The target is a TLDc domain-containing protein from Enterobacterales: MQLLSLRTIDGDTLYLKFRNVITEAFLDTPTKSYDFFGDVVLSQCINGSLIFALEYGSPYIKGCLVTGWENGFKGKNSPEGFCFAERNIPEAVWFGKNNILIIIRNQMDVGTWKGKYIIYDNAKKSGERAYSSDNLPSKDGYMIFALNK

The starting antibody Fv, numbered sequentially along each chain, is: VH: EVQLQESGPSLVKPSQTLSLTCSVTGDSIWDNLWSWIRKFPGNKLEYMGYILDDGQGDYHPSLKSRISITRDTSKNQYYLQLNSVTTEDTATYYCASHDRRVWGAGTTVTVSS VL: DIVLTQSPATLSVTPGDSVSLSCRASQSVDNKQHWYQQKSHESPRLLIKYQLKLKSGIPSRFSGSGSGTDFTLSINSVETEDFGMYFCQQNSFDVLTFGGGTKLEIK

The predicted pose of the binder on its target:
């Protein structure tokens, strides 16, 4: 899987390429005009998934973890995964049997959340997509990948 | 096409809470960064704060003690609450998508006894 | 906080004149500076993003220049539709801030 960048007059348009399939990279905004312009600050393949992030100024870095690519999309042109937007680049991804966690260091003097970490959990069915905590979850049952910049 | 529309009272008494609703169509508020901006008499703009993709609020330091921005994804709406208003809070209030660079039409709120 | 100082506060011109509007930041905002226009009874609209990039659909008589702390919006041959307020905005630092605005009015 490759992250492709196309620079346009309105900003950078990011695409995912896997074999013959090309699709928009940001999963949560698939058909709208993008007004992003910035640098890719994270692009890393881990455990058959791709995590990427784009920096385009304050307040946040925005990115996605793209999963399910190893299953060949089951004849579909849409990747699976989930997205995040935080002040810091994610530091780790934890692959569990029933969920995936993205671990991000919180900038505690900004925003209303006070925990050391912001944790995204793709198994959350209700409420917000992330939470803050002073402690990481138990590592039991997770395959943990540290991320590089 | 993304559209934003503000709704709420046009007149609020001093010391009360100003409550506004932003209704969004053509996009989901689950994603992106959604903000409130106000324009004072005299055309000065102030970025009041936002609700973030993760669901937390992030507020202008001068407003932190009396502002709350929240969302209801089932209604595709997000909200401004500004406590303890004074006449200095008289302004036109806009909701806006940061990522789409699209603003609502604005709603004028007068704080007066 | 980043203060954006716009000058002049009011600029009176005749259609056909070429003008420049100034925005100065209290510290460097790199290229994270943008220009908005607000006409009477309208919402603000983006003209220029990232100091020099013209938003799609904006007439080419508008251009942006500068960097770091000093930014300029230029309008080559002002048209009657161009009168209104112009705001400088930055997103290099949280909190996001606007300049005080420049009113472009007919002489």
């Amino acid at each position: 899987m490759q992250l492709l960048s196309l620079r346009t007059i309105d900003g950078d348009t990011l695409y995912l390429k896997f074999r013959n399939v090309i699709t928009e990279a940001f999963l949560d905004t698939p058909t709208k005009s993008y007004d992003f312009f910035g640098d890719v600050v994270l692009s890393q393949c881990i455990n058959g998934s791709l995590i990427f992030a784009l920096e385009y100024g304050s307040p946040y870095i925005k990115g996605c973890l793209v999963t399910g690519w190893e299953n060949g999309f089951k004849g579909k042109n849409s990747p699976e995964g989930f997205c995040f937007a935080e002040r810091n680049i994610p530091e780790a991804v934890w692959f569990g049997k029933n969920n995936i966690l993205i671990i991000i260091r919180n900038q505690m003097d900004v925003g209303t959340w006070k925990g050391k970490y912001i944790i995204y959990d793709n198994a959350k069915k209700s409420g917000e997509r992330a939470y803050s905590s002073d402690n990481l979850p138990s590592k039991d049952g997770y395959m943990i990948f540290a991320l590089n910049k | 096409e993304v559209q934003l529309q503000e709704s709420g009272p046009s007149l609020v008494k001093p010391s009360q809470t100003l409550s506004l609703t932003c209704s969004v169509t053509g996009d989901s508020i689950w994603d992106n960064l959604w903000s409130w901006i106000r324009k004072f008499p005299g055309n000065k703009l102030e970025y009041m704060g936002y609700i973030l993709d993760d669901g937390q609020g992030d507020y202008h330091p001068s407003l932190k003690s009396r502002i709350s921005i929240t969302r209801d994804t089932s209604k595709n709406q997000y909200y401004l609450q500004l406590n303890s208003v004074t006449t200095e809070d008289t302004a036109t209030y806009y909701c806006a998508s940061h990522d789409r660079r699209v603003w609502g039409a604005g709603t004028t709120v007068t704080v007066s006894s | 906080d980043i203060v954006l100082t716009q000058s002049p506060a009011t600029l009176s011109v005749t259609p056909g004149d070429s003008v420049s509007l100034s925005c100065r930041a209290s510290q460097s905002v790199d290229n994270k500076q943008h220009w908005y226009q607000q006409k009477s009874h309208e919402s603000p609209r983006l003209l220029i993003k990232y100091q020099l990039k013209l938003k799609s659909g904006i007439p080419s008589r508008f251009s942006g220049s500068g960097s770091g702390t000093d930014f300029t919006l230029s309008i080559n041959s002002v048209e009657t539709e161009d009168f209104g307020m112009y705001f400088c905005q930055q997103n290099s630092f949280d909190v996001l801030t606007f300049g005080g605005g420049t009113k472009l009015e007919i002489k």

All structures and binding effects described here are predicted, not measured.

Problem: What happens with D to Y at heavy position 31 (CDR-H1), plus light mutations K to Y at 32 (CDR-L1), K to F at 53 (CDR-L2) and L to M at 96 (CDR-L3)?

Solution: This design is predicted to bind more tightly and becomes the working design. Heavy Y31 gives up a salt bridge to target R129 but rests against it and D28, while light F53 adds target I9 to its F37 contact. Both mutations remove like-charge pairings, with target D28 and R7 respectively, which may help, though no mutation is isolated here. Light Y32 keeps the lysine's partners, and light M96 loses target S58.

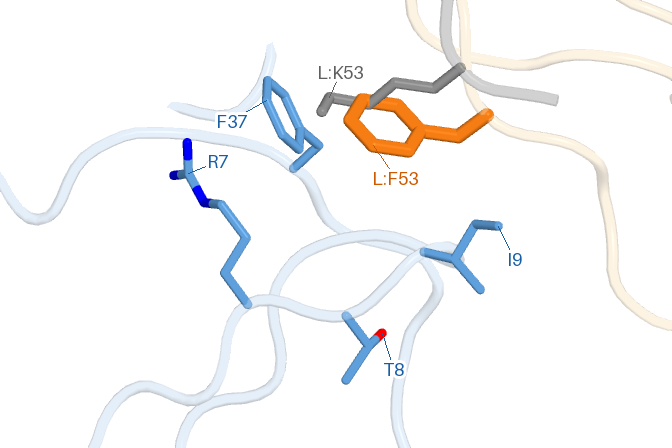
Light K to F at position 53, old side chain gray and new orange, with target R7, I9 and F37 in blue. The close-ups each come from a single predicted structure, whose polar contacts are dashed; the text counts only contacts that most of the models share.

Problem: How about heavy Q to S at position 56 (CDR-H2) and D to I at 99 (CDR-H3), with light Q to A at 51 (CDR-L2) and D to W at 94 (CDR-L3)?

Solution: The design scores below the working design. Heavy S56 loses hydrogen bonds to the target's T112 and W113 backbone, heavy I99 loses one to target Y56, and light W94 forfeits a salt bridge to target R87. Any of these could matter. Light position 51 has no stable contact either way.

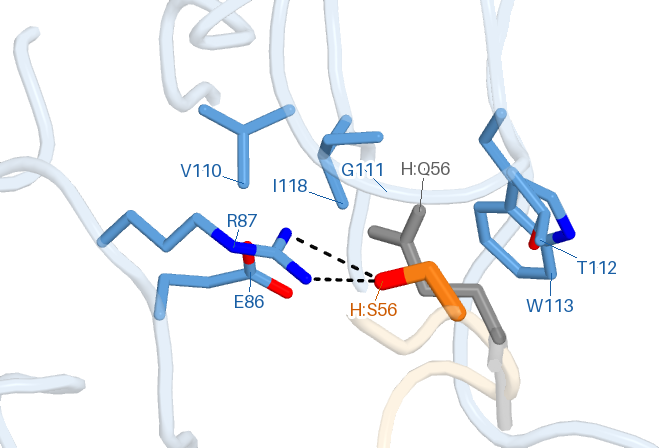
Heavy Q to S at position 56, with target T112 and W113.

Problem: What does Y to R at heavy position 31 do?

Solution: The calculation disfavors it. Arginine still touches target D28 but forms no salt bridge and loses the packing on target R129. With opposite charges so close together, a neutral ring may suit this spot better than either charge.

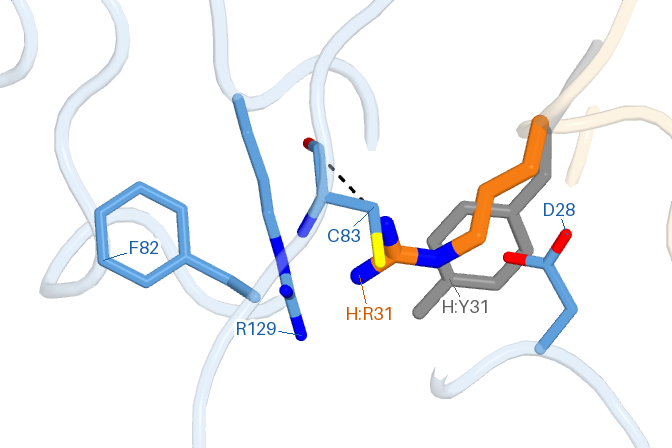
Heavy Y to R at position 31, with target D28 and R129.

Problem: And N to K at light position 31, in CDR-L1?

Solution: The modelled interface improves, and the mutation joins the working design. Asparagine only grazes target F37. The longer lysine lies against that ring and forms a salt bridge with target D39, a combination that likely explains the gain.

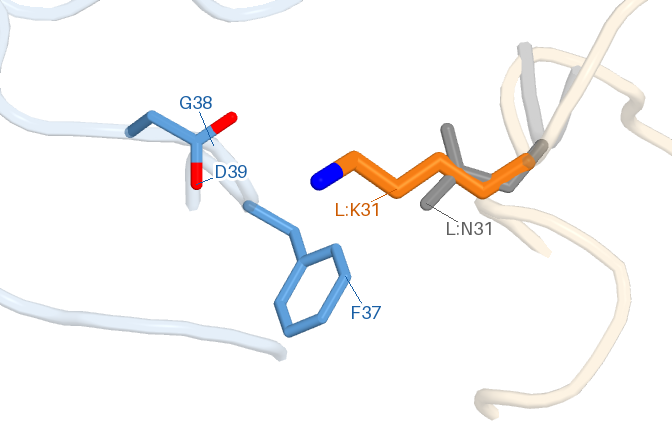
Light N to K at position 31, with target F37 and D39.

Problem: What follows from heavy W to Y at position 30 and L to H at 33 (CDR-H1), with D to E at 53 and Q to N at 56 (CDR-H2)?

Solution: The design is predicted to bind more weakly. Heavy Y30 loses a hydrogen bond to the target's G127 backbone, and heavy H33 leaves target P59. Such losses may outweigh heavy E53's added salt bridge to target K62. Heavy N56 preserves the glutamine's hydrogen bonds.

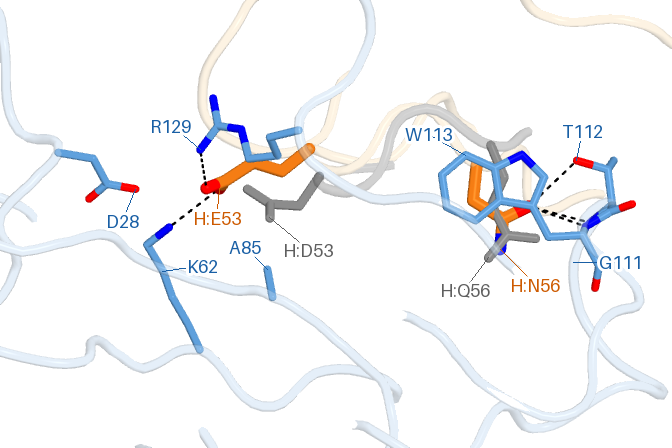
Heavy D to E at position 53 and Q to N at 56, with target K62, T112, W113 and R129.

Problem: How does D to I at heavy position 99 fare alone?

Solution: It scores below the working design. Isoleucine packs among target Y34, F36 and Y56 but cannot make aspartate's hydrogen bond to Y56, and neighboring heavy R100 loses hydrogen bonds too. Extra nonpolar contact apparently does not repay these losses.

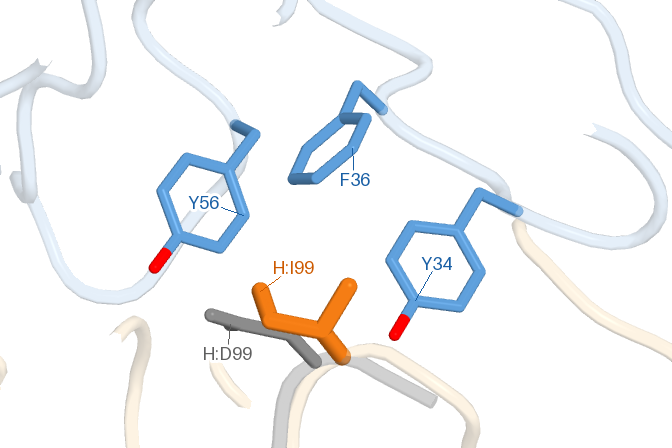
Heavy D to I at position 99, with target Y34, F36 and Y56.

Problem: What about heavy Y to R at position 31, L to F at 33 and L to S at 52 (CDR-H2), with light N to I at 91 (CDR-L3)?

Solution: The modelled interface deteriorates. Heavy R31 loses target R129, heavy F33 trades target P59 for A85, and the small heavy S52 no longer reaches target Y60. Light I91 drops the hydrogen bonds to target S58. Their separate effects are unresolved.

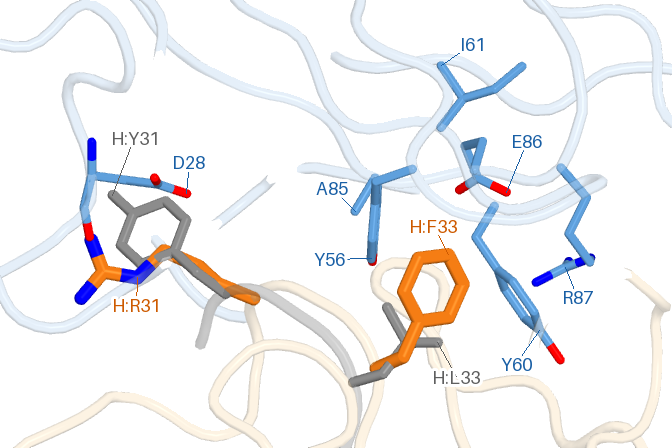
Heavy L to F at position 33 and Y to R at 31, with target D28, Y60 and A85.

Problem: What comes of D to E at heavy position 54, in CDR-H2?

Solution: Weaker binding is predicted. The longer acid leaves target E86 and W113 and hydrogen-bonds to the backbone of target G127 through R129. It escapes a like charge, but heavy W30 and Y31 lose contacts with that same stretch, possibly through competition.

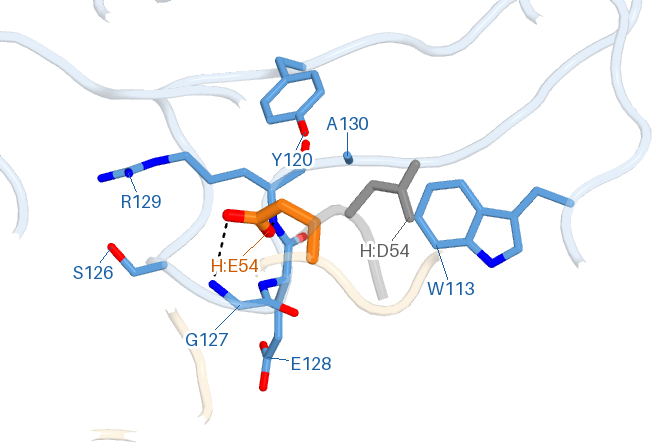
Heavy D to E at position 54, with target W113, G127 and R129.

Problem: And D to A at heavy position 54?

Solution: This is also disfavored by the calculation. Alanine touches target I118 and A130 in place of E86, W113 and Y120. Both replacements suggest that aspartate's fit is worth more than relief from the nearby negative charge.

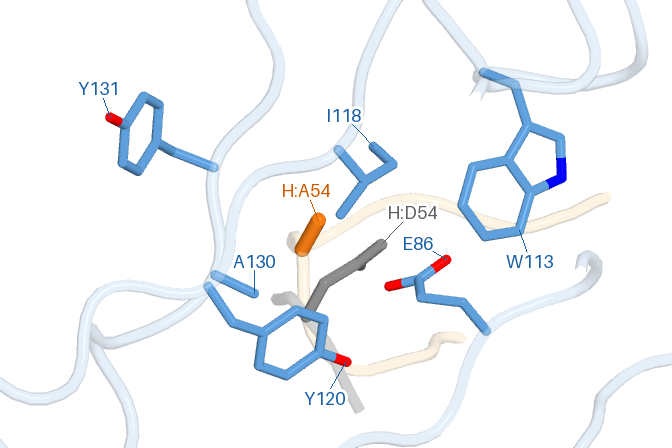
Heavy D to A at position 54, with target E86, I118 and A130.

Problem: What does W to Y at heavy position 30 do by itself?

Solution: The design is predicted to bind more weakly. Tyrosine keeps the contacts with target R129 but loses the hydrogen bond to the G127 backbone. Tryptophan's indole NH seems better placed for that bond than a hydroxyl.

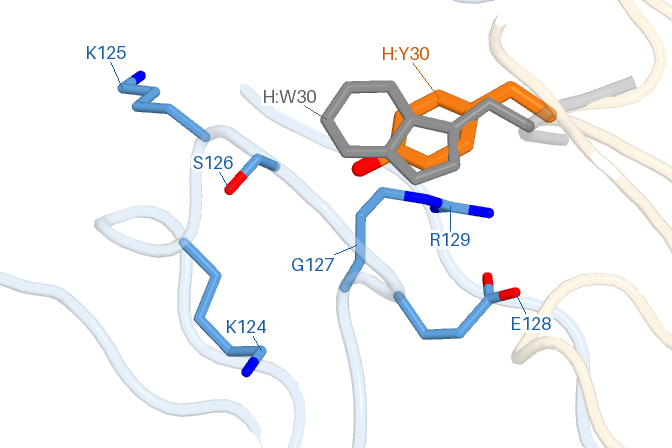
Heavy W to Y at position 30, with target G127 and R129.

Problem: How do heavy N to D at position 32 (CDR-H1), Q to S at 56, G to S at 57 (CDR-H2) and D to I at 99 fare together?

Solution: They score far below the working design. Heavy D32 loses hydrogen bonds to target Y34 and K62, while heavy S56 and I99 again shed theirs. Heavy S57 keeps its backbone bonds to target T112. Polar losses across the heavy loops plausibly add up.

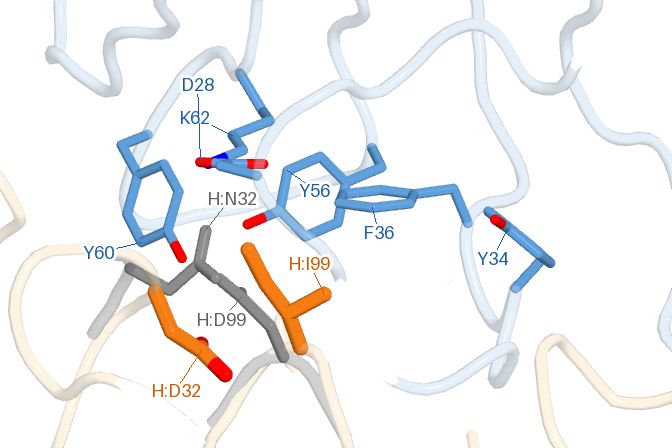
Heavy D to I at position 99 and N to D at 32, with target Y34, Y56 and K62.

Problem: What happens with heavy L to A at position 52, plus light K to V at 31, Y to L at 50 (CDR-L2) and N to K at 91?

Solution: The calculation strongly disfavors this design. No reliable binding arrangement emerges, so new contacts cannot explain the result. The replaced residues had packed against target Y60 and F37, paired with D39, and hydrogen-bonded to the Y56 and S58 backbone.

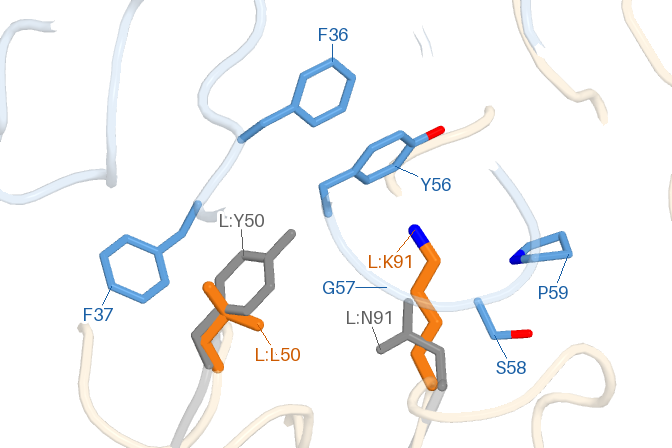
Light Y to L at position 50 and N to K at 91, overlaid on the working design's pose, with target F37, Y56 and S58.

Problem: What about returning F to K at light position 53?

Solution: The modelled interface deteriorates, which supports keeping phenylalanine. Both residues contact target F37, so local contacts explain little, although a ring may be the better partner for another ring.

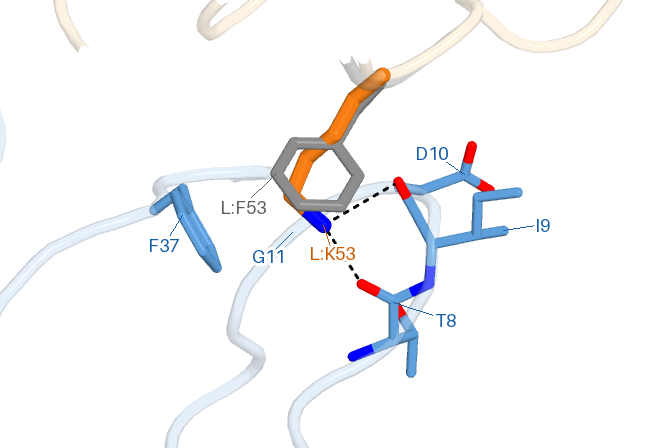
Light F to K at position 53, with target I9 and F37.

Problem: How about heavy G to W at position 55 (CDR-H2) and Q to N at 56, with light K to Y at 31 and K to N at 49 (framework)?

Solution: Much weaker binding is predicted, and the antibody cannot be placed with confidence. Replacing the light lysines removes salt bridges to target D39 and D35, and tryptophan might crowd the spot where heavy G55 skims target W113 and E128. Both explanations remain conjecture.

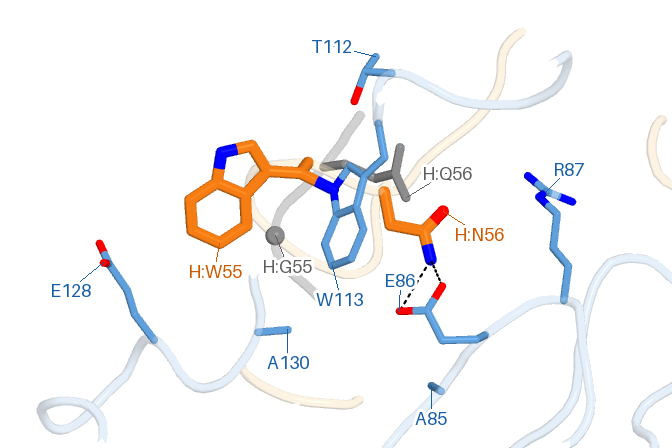
Heavy Q to N at position 56 and G to W at 55, with target T112, W113 and E128.

The best design overall carries heavy Y31 and light K31, Y32, F53 and M96, and is predicted to bind far more tightly than the start: VH: EVQLQESGPSLVKPSQTLSLTCSVTGDSIWYNLWSWIRKFPGNKLEYMGYILDDGQGDYHPSLKSRISITRDTSKNQYYLQLNSVTTEDTATYYCASHDRRVWGAGTTVTVSS VL: DIVLTQSPATLSVTPGDSVSLSCRASQSVDKYQHWYQQKSHESPRLLIKYQLFLKSGIPSRFSGSGSGTDFTLSINSVETEDFGMYFCQQNSFDVMTFGGGTKLEIK

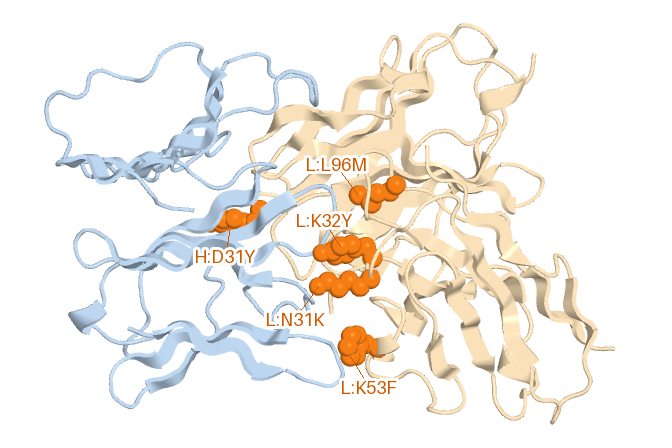
The final complex, with the target pale blue, the binder pale orange and side chains that differ from the start as orange spheres.

Against this target, the predictions favor neutral aromatics at heavy 31, beside target D28 and R129, and at light 53, on target F37. They favor lysine at light 31, long enough to lie on target F37 and pair with D39. Single mutations also support keeping heavy W30 and D99, probably for their hydrogen bonds, and the short acid at heavy 54.

Combined mutations give less direct support to leucines at heavy 33 and 52 around target Y60, hydrogen-bonding amides at heavy 32, heavy 56 and light 91, tyrosine at light 50, and lysine at light 49 near target D35. The predictions disfavor charges at heavy 31, lysine at light 53, and trading established hydrogen bonds for nonpolar bulk, even where the target surface is aromatic.